# Nanobody design against a Vibrio aestuarianus DUF1330 protein

Target, a DUF1330 domain-containing protein from Vibrio aestuarianus: MYEFLVGLEVSNDEVYSDYRSAMKPILKSFGGSFGFDFVVSEVLLSEVDDPINRVFTIRFPSQTAAEAFFSDSEYLKIKAQYFDASVSHTTIISSYEKAT

Starting nanobody, numbered sequentially along the chain: QVQLQESGGGLVQAGGSLRLSCAASGYTYSTLQYGWYRQAPGKEREFVAAITSDGSTDYADSVKGRFTISRDNAKNTVYLQMNSLKPEDTAVYYCAALDRRLYLSNYWGQGTQVTVSS

Predicted starting complex, target first:
């Protein structure tokens, strides 16, 4: 499996919730799923200056499946409309191969 | 990587027109999508328009029929033609570019002010 650990600054919770609802069926069709999903109460230490108030893991059967999802035309419409309107910063904390 | 520079903002009377430009430098042929967003004082950022690498366009309902997004690949530039401007269109307008290498992240411009007087 290929997994991303992602930190976000969510600026609009309602629109971000709409993003999650709209993207989940598409994510599933690429074999993807969420692993962990946290609202961050306080950042104690960070290597980046960008704020982080949400942290999650998102995973795929392979890196190729992840690349296909993130460039999918239906997903990109949802991302433009909801994610990019509701997220002021994105930090890819790490990405890695994960044993099955 | 990709750097974005917006231009063309300013003061215009209601019913007028402006054309915003967003010049992209770097690997623009790897760019999957460009978008325009706006943020008015005391309001949250909102989607305005997007154009994919294949030329497909989407618009917010509030701007459909008045605004047109377009791209010139030879100049690595994205445009927003804004016609029939209303005071409600007053905002800072931001350009965004999605590079396939960034997954969830965009490159963002610094914004250009559009002010529509009544």
């Amino acid at each position: 499996m290929y997994e991303f650990l992602v930190g976000l600054e969510v600026s609009n919770d309602e629109v971000y919730s709409d993003y999650r609802s709209a993207m989940k069926p598409i994510l599933k069709s690429f074999g993807g799923s969420f692993g962990f999903d946290f609202v961050v109460s306080e950042v104690l230490l960070s290597e980046v200056d960008d704020p982080i108030n949400r942290v999650f893991t998102i995973r795929f059967p392979s890196q190729t499946a992840a690349e296909a999802f993130f460039s999918d035309s239906e997903y990109l419409k949802i991302k433009a409309q909801y994610f990019d309107a509701s997220v002021s910063h994105t930090t890819i904390i790490s990405s890695y191969e994960k044993a099955t | 990587q990709v750097q974005l520079q917006e231009s063309g903002g300013g003061l215009v009377q209601a019913g007028g027109s402006l054309r915003l430009s967003c010049a992209a430098s770097g690997y623009t042929y790897s760019t999957l999508q460009y978008g325009w967003y706006r943020q008015a004082p005391g309001k949250e950022r909102e989607f305005v328009a997007a154009i994919t690498s294949d030329g497909s366009t989407d618009y917010a309902d509030s701007v459909k029929g008045r605004f047109t997004i377009s791209r010139d690949n030879a100049k690595n530039t994205v445009y927003l033609q804004m016609n029939s401007l209303k005071p409600e269109d007053t905002a800072v307008y931001y350009c965004a570019a999605l590079d396939r290498r960034l997954y969830l992240s965009n490159y963002w411009g610094q914004g250009t002010q559009v002010t529509v007087s009544s």

All structures and binding outcomes here are predictions, with no experimental measurement behind them.

Trial 1. L32G/D58G/Y103F likely disfavors complex formation strongly. In the starting design, Leu32 in CDR1 rests on target Ser71 and Leu76, Asp58 in CDR2 grazes target Lys77, and Tyr103 in CDR3 lies against target Phe4, Glu67 and Phe70. The variant has no reliable pose. Losing the leucine's packing or the tyrosine's hydroxyl could matter, but the swaps cannot be separated. The starting sequence remains the working design.

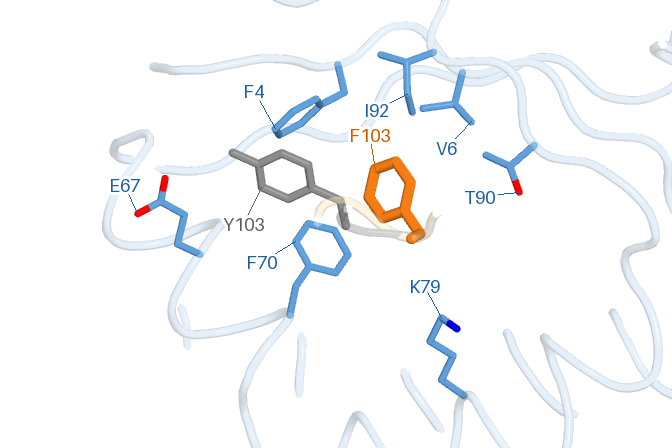
Y103F near target Phe4, Glu67 and Phe70, with the old side chain gray, the new one orange and target residues blue. Only one of the repeated predictions is pictured each time, with dashes for its possible hydrogen bonds; a bond that most other predictions lack is treated as absent in the text.

Trial 2. Q33E/S105D, within the nanobody's binding loops, is predicted to disfavor binding heavily. Gln33 in CDR1 packs against target Leu76 and hydrogen-bonds to its backbone, while Ser105 in CDR3 only brushes target Thr90. No dependable complex emerges. Both swaps put negative charge near uncharged residues, and glutamate lacks glutamine's hydrogen-bond donor, which may explain the result.

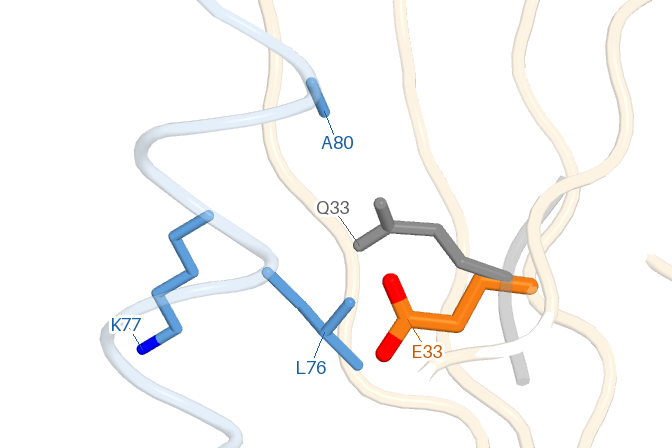
Q33E laid onto the earlier design's pose, beside target Leu76, Lys77 and Ala80.

Trial 3. Binding to the target under L104Y/N106R is predicted to be severely impaired. In CDR3, Leu104 sits among target Val6, Phe70 and Phe83, and its backbone hydrogen-bonds to target Lys79. Asn106 hydrogen-bonds to target Lys79 and Asp84. The variant finds no convincing placement. A long, positive arginine may be a poor substitute for that compact amide, though the pair does not isolate it.

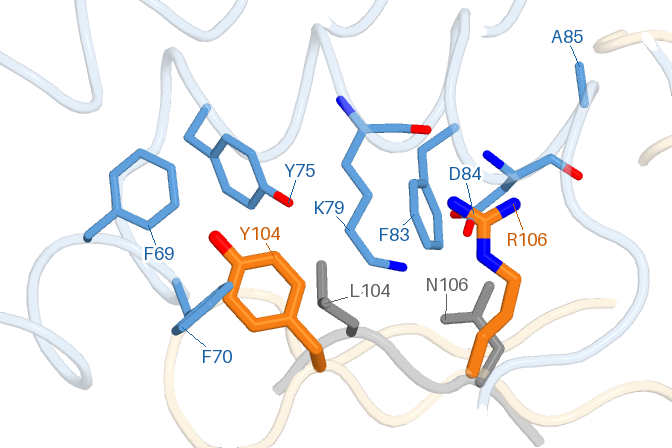
L104Y/N106R laid onto the earlier design's pose, near target Phe70, Lys79, Phe83 and Asp84.

Trial 4. A50S/L104I/S105I likely works strongly against complex formation. The nanobody's Ala50, in CDR2, and Ser105 make only glancing contact with target Ala80 and Thr90, respectively, whereas Leu104 is well packed. The new pose is too uncertain to read. Placing adjacent isoleucines, which branch close to the backbone, may restrict the shape of CDR3.

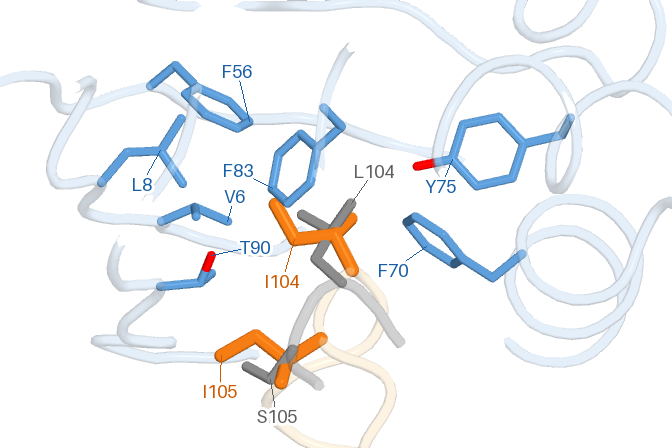
L104I/S105I with target Val6, Phe70, Phe83 and Thr90.

Trial 5. N106K, in the nanobody's binding region, is expected to disfavor binding sharply. This swap alone leaves the complex without a credible pose. Lysine could in principle pair with target Asp84, but it also brings positive charge close to target Lys79. The short, neutral asparagine, which can both donate and accept hydrogen bonds, seems better suited to these oppositely charged partners.

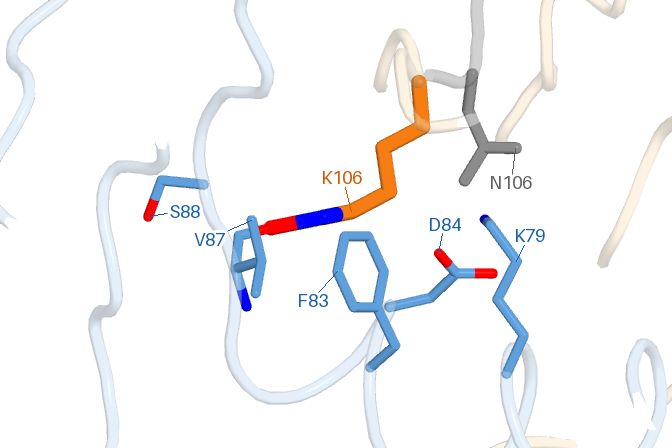
N106K beside target Lys79, Phe83 and Asp84.

Trial 6. Modelled binding under Y103F/L104D is greatly impaired, and no stable placement is found. Phenylalanine keeps the ring that nanobody Tyr103 lays against target Phe4 and Phe70. Aspartate is the more drastic change, putting a charge where Leu104 meets the nonpolar target residues Val6, Phe70 and Phe83. The cost of burying it is a plausible cause.

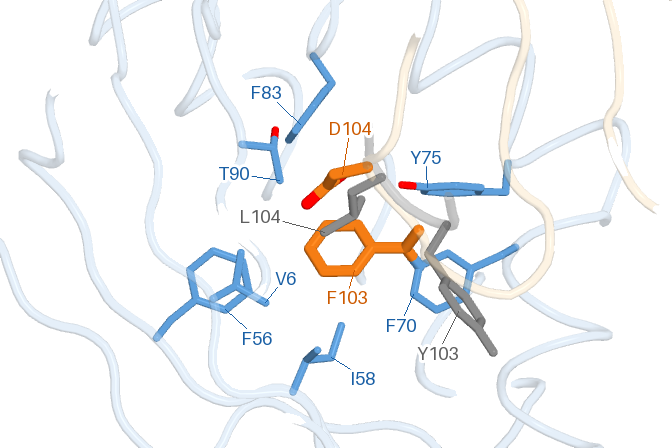
Y103F/L104D with target Val6, Phe56, Phe70 and Phe83.

Trial 7. L98E/Y103H likely disfavors complex formation by a wide margin. Leu98 in CDR3 packs against target Lys79. Glutamate might seem a natural partner for lysine, yet the variant yields no trustworthy pose. Both swaps trade hydrophobic surface for a more polar group, which may suit neither the lysine's hydrocarbon stem nor the target phenylalanines beside nanobody Tyr103.

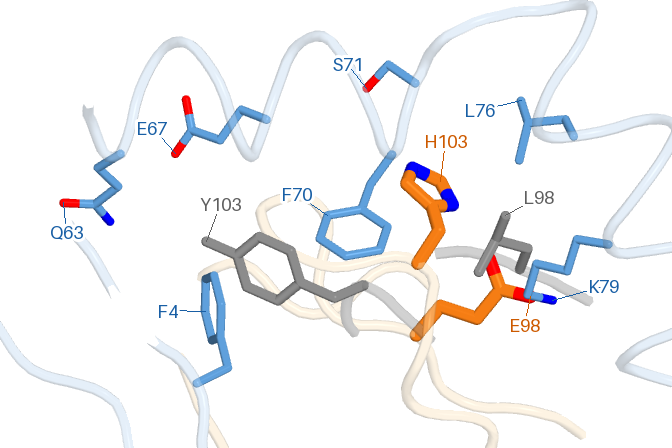
L98E/Y103H near target Phe4, Glu67, Phe70 and Lys79.

Trial 8. Q33M/S105H/N106H, within the binding loops, is predicted to disfavor binding markedly. Methionine has no amide to bond with the backbone of target Leu76 as nanobody Gln33 can, and histidine may not reproduce the bonds from Asn106 to target Lys79 and Asp84. With the pose unresolved, neither these losses nor the added bulk at 105 can be singled out.

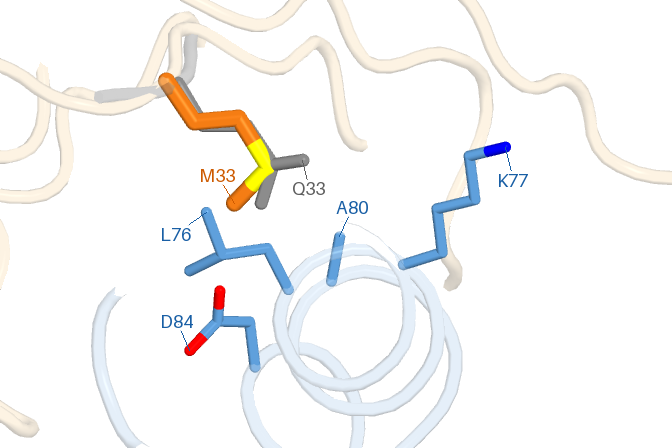
Q33M beside target Leu76, Lys77 and Ala80.

Trial 9. Binding to the target under L32I/L104M is predicted to be roughly preserved. Ile32 covers target Ser71 and Leu76 as leucine does. Met104 keeps the contacts with target Val6, Phe70 and Phe83 and the backbone bond to Lys79, and also reaches Thr90. Framework Tyr37 gains a hydrogen bond to target Asp84. These hydrophobic replacements appear tolerated but offer no clear advantage, so the working design is unchanged.

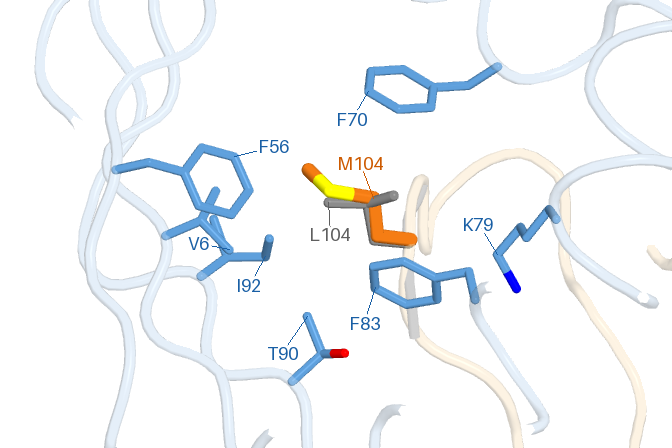
L104M among target Val6, Phe70, Phe83 and Thr90.

Trial 10. L32F/Y103G/L104F likely disfavors complex formation severely. Rings replace the leucines facing target Leu76 and the Val6/Phe70/Phe83 pocket, while glycine removes the nanobody side chain that covers target Phe4 and Phe70. No reliable pose remains. The lost tyrosine packing and a floppier CDR3 are reasonable suspects, so this says little about either phenylalanine alone.

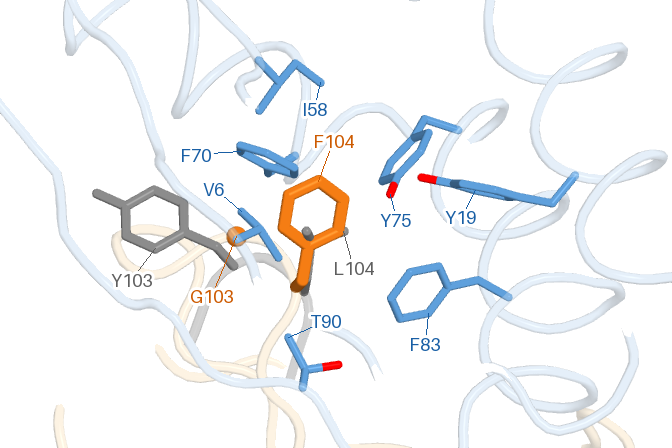
Y103G/L104F near target Val6, Ile58, Phe70 and Phe83.

Trial 11. L104I, in the CDR3 binding region, is computed to disfavor binding strongly. Isoleucine matches leucine in size and is similarly hydrophobic, yet the complex loses its defined pose. Since methionine is tolerated here, branching next to the backbone may fit poorly against target Val6, Phe70 and Phe83, or disturb the backbone bond to target Lys79. This swap could also account for trial 4.

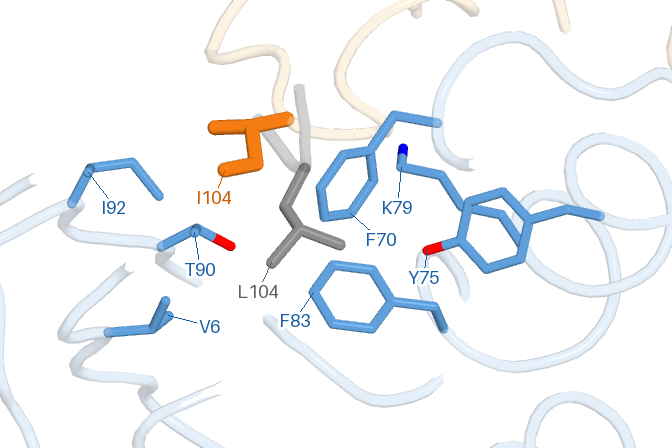
L104I laid onto the earlier design's pose, among target Val6, Phe70, Lys79 and Phe83.

Trial 12. Predicted binding under D54E/D58S/S105P is badly impaired. In CDR2, Asp54 has no consistent target contact and Asp58 only skims target Lys77. The variant cannot be placed with confidence. Although nanobody Ser105 hardly meets target Thr90, proline there would constrain the backbone between Leu104 and Asn106, possibly displacing both.

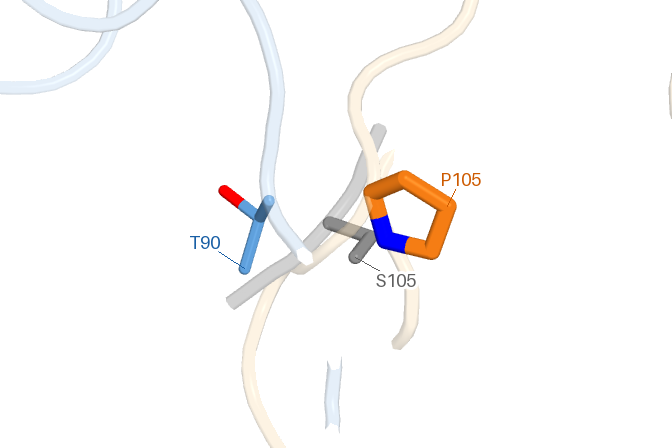
S105P beside target Thr90.

Trial 13. D58S likely favors complex formation. Serine gives up the aspartate's faint contact with target Lys77 and makes no lasting contact of its own, while nanobody Tyr103 stops packing against target Glu67. These changes do not explain the gain, but they suggest that an acid near Lys77 is dispensable. D58S enters the working design.

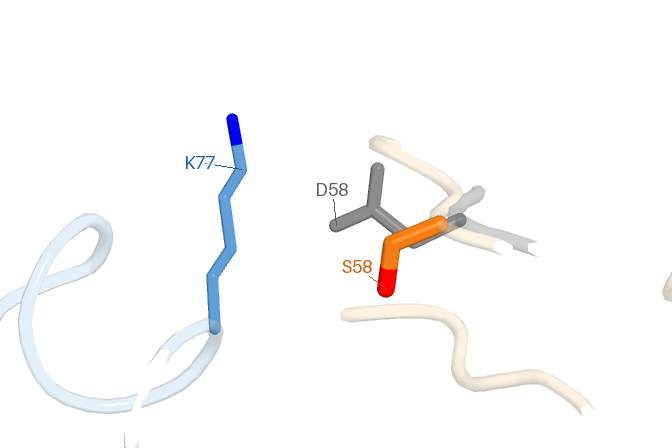
D58S near target Lys77.

Trial 14. D54E/S58T, in CDR2 at the edge of the binding region, is predicted to favor binding. Glu54, like the aspartate before it, stays clear of the target. Thr58 lightly touches target Lys77 and Gln81, which serine does not. Its extra methyl group may help fill this rim, though the contact is marginal and neither swap is isolated. Both join the working design.

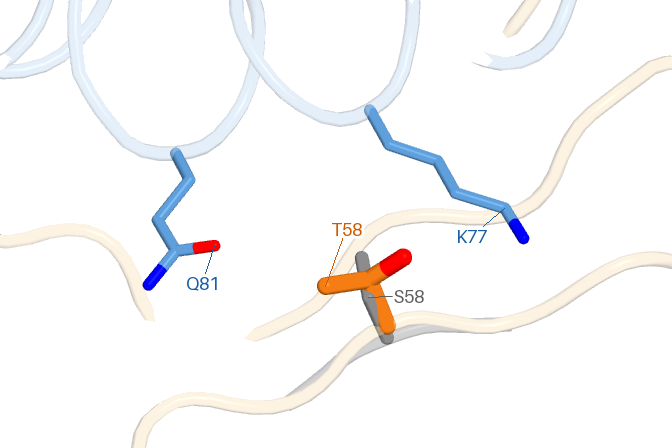
S58T near target Lys77 and Gln81.

Trial 15. Binding to the target under L98W/L104W/N106Y is expected to be heavily impaired. Large aromatics replace the CDR3 residues that gather around target Lys79, and no convincing complex results. Crowding is one possibility, and losing the amide of nanobody Asn106 is another. The working design stands.

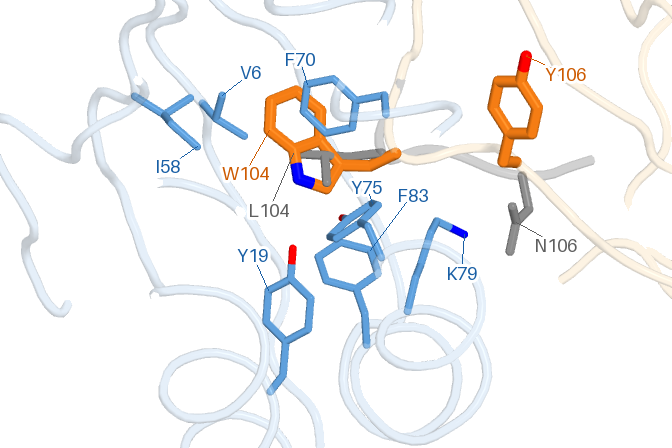
L104W/N106Y with target Val6, Phe70, Lys79 and Phe83.

Trial 16. Y29G/T31I/L104Y likely favors complex formation. CDR1 positions 29 and 31 make no regular target contact before or after. Tyr104 keeps the leucine's packing on target Val6, Phe70 and Phe83 and its backbone bond to Lys79, and extends to the strand residues Phe56, Thr90 and Ile92. Nanobody Tyr103 also reaches target Ile92, while Tyr37 loses target Ala85 and Asn106 loses its bond to target Lys79. Fuller occupation of the pocket is a plausible cause, although the CDR1 swaps may contribute. The result also points toward N106R as the problem in trial 3. All three swaps pass into the working design.

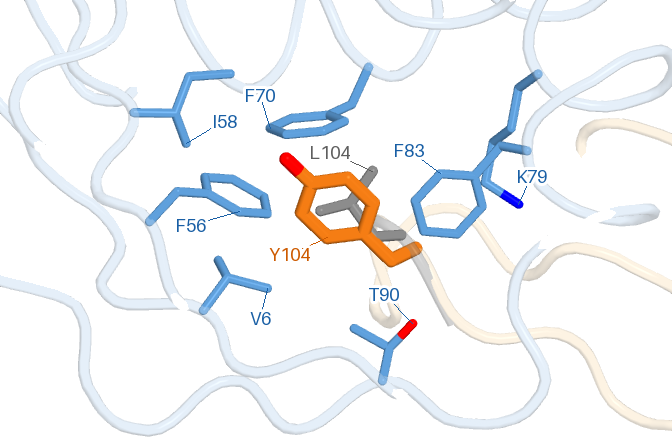
L104Y among target Val6, Phe56, Phe70, Phe83 and Thr90.

Trial 17. N106L, within the binding region, is predicted to disfavor binding greatly. In the working design, Asn106 still hydrogen-bonds to target Asp84. Leucine is close in size but cannot make that bond, and the pose becomes indeterminate. Taken with N106K, this suggests that the position needs both polarity and asparagine's compact shape.

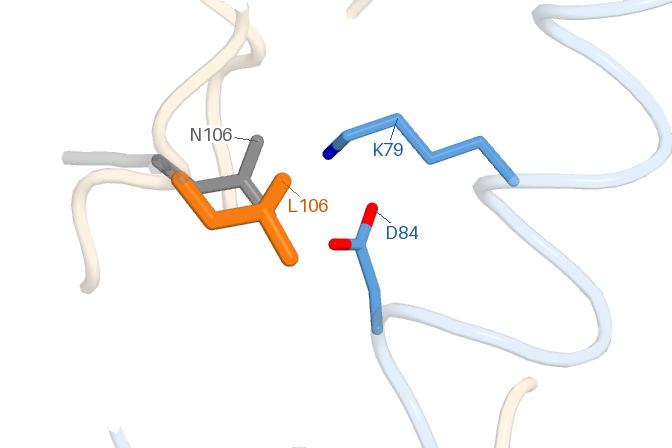
N106L laid onto the earlier design's pose, beside target Lys79 and Asp84.

Trial 18. Modelled binding under Y103R/Y104P is severely impaired, with no dependable pose. Arginine puts a charge where nanobody Tyr103 covers target Phe4, Phe70 and Ile92. Proline removes the pocket-filling ring of Tyr104 and lacks a backbone NH, which may break the bond to target Lys79. Either could be responsible, and neither is kept.

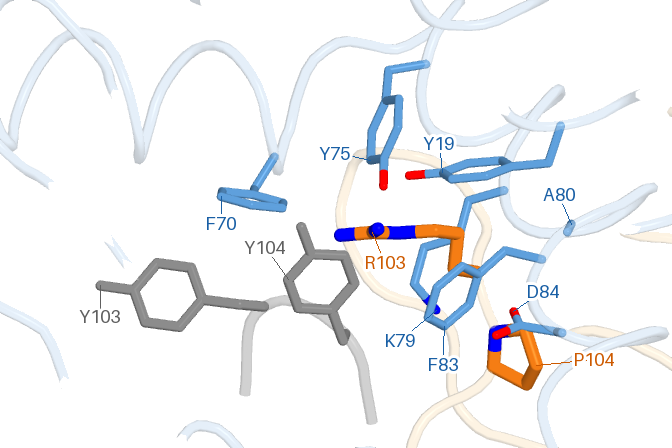
Y103R/Y104P laid onto the earlier design's pose, near target Phe70, Lys79 and Phe83.

The best design is that of trial 16, carrying Y29G/T31I/D54E/D58T/L104Y relative to the start. Its interface is modelled with confidence, and it is predicted to bind far better than the starting nanobody.

Final sequence: QVQLQESGGGLVQAGGSLRLSCAASGYTGSILQYGWYRQAPGKEREFVAAITSEGSTTYADSVKGRFTISRDNAKNTVYLQMNSLKPEDTAVYYCAALDRRLYYSNYWGQGTQVTVSS

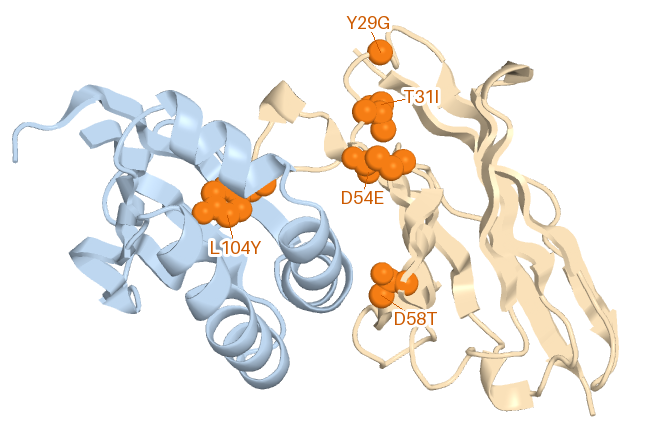
The final complex, with the target pale blue, the nanobody pale orange and side chains that differ from the start as orange spheres.

The predictions favor a binder that fills the hydrophobic pocket between the target's helical Phe70 and Phe83 and its strand residues Val6, Phe56, Thr90 and Ile92. Tyrosine at nanobody position 104 reaches the most of it, while leucine and methionine are also accommodated. Tyr103 covers neighboring target Phe4, Phe70 and Ile92 and is best retained, although it is only ever replaced alongside other swaps.

Along the target's helical face, the favored design packs aliphatic side chains from position 32 on Ser71 and Leu76, and from position 98 on Lys79. Hydrogen bonds run from nanobody Asn106 to target Asp84, Gln33 to the Leu76 backbone, Ser56 to Lys77 and Arg100 to Ser71. The framework takes part too: Tyr37 bonds to the backbone of target Ala80, Arg45 bonds to the backbone of Asp84 and Val87, and Phe47 rests on Ala80 and Gln81. At the rim, a small neutral residue at nanobody position 58 is preferred to aspartate.

The clearest things to avoid are isoleucine at 104 and lysine or leucine in place of Asn106, each predicted to be very damaging alone. On the weaker evidence of combined swaps, the predictions also discourage charge or proline across 103 to 105, glycine at 32 or 103, and replacing Gln33 or Leu98.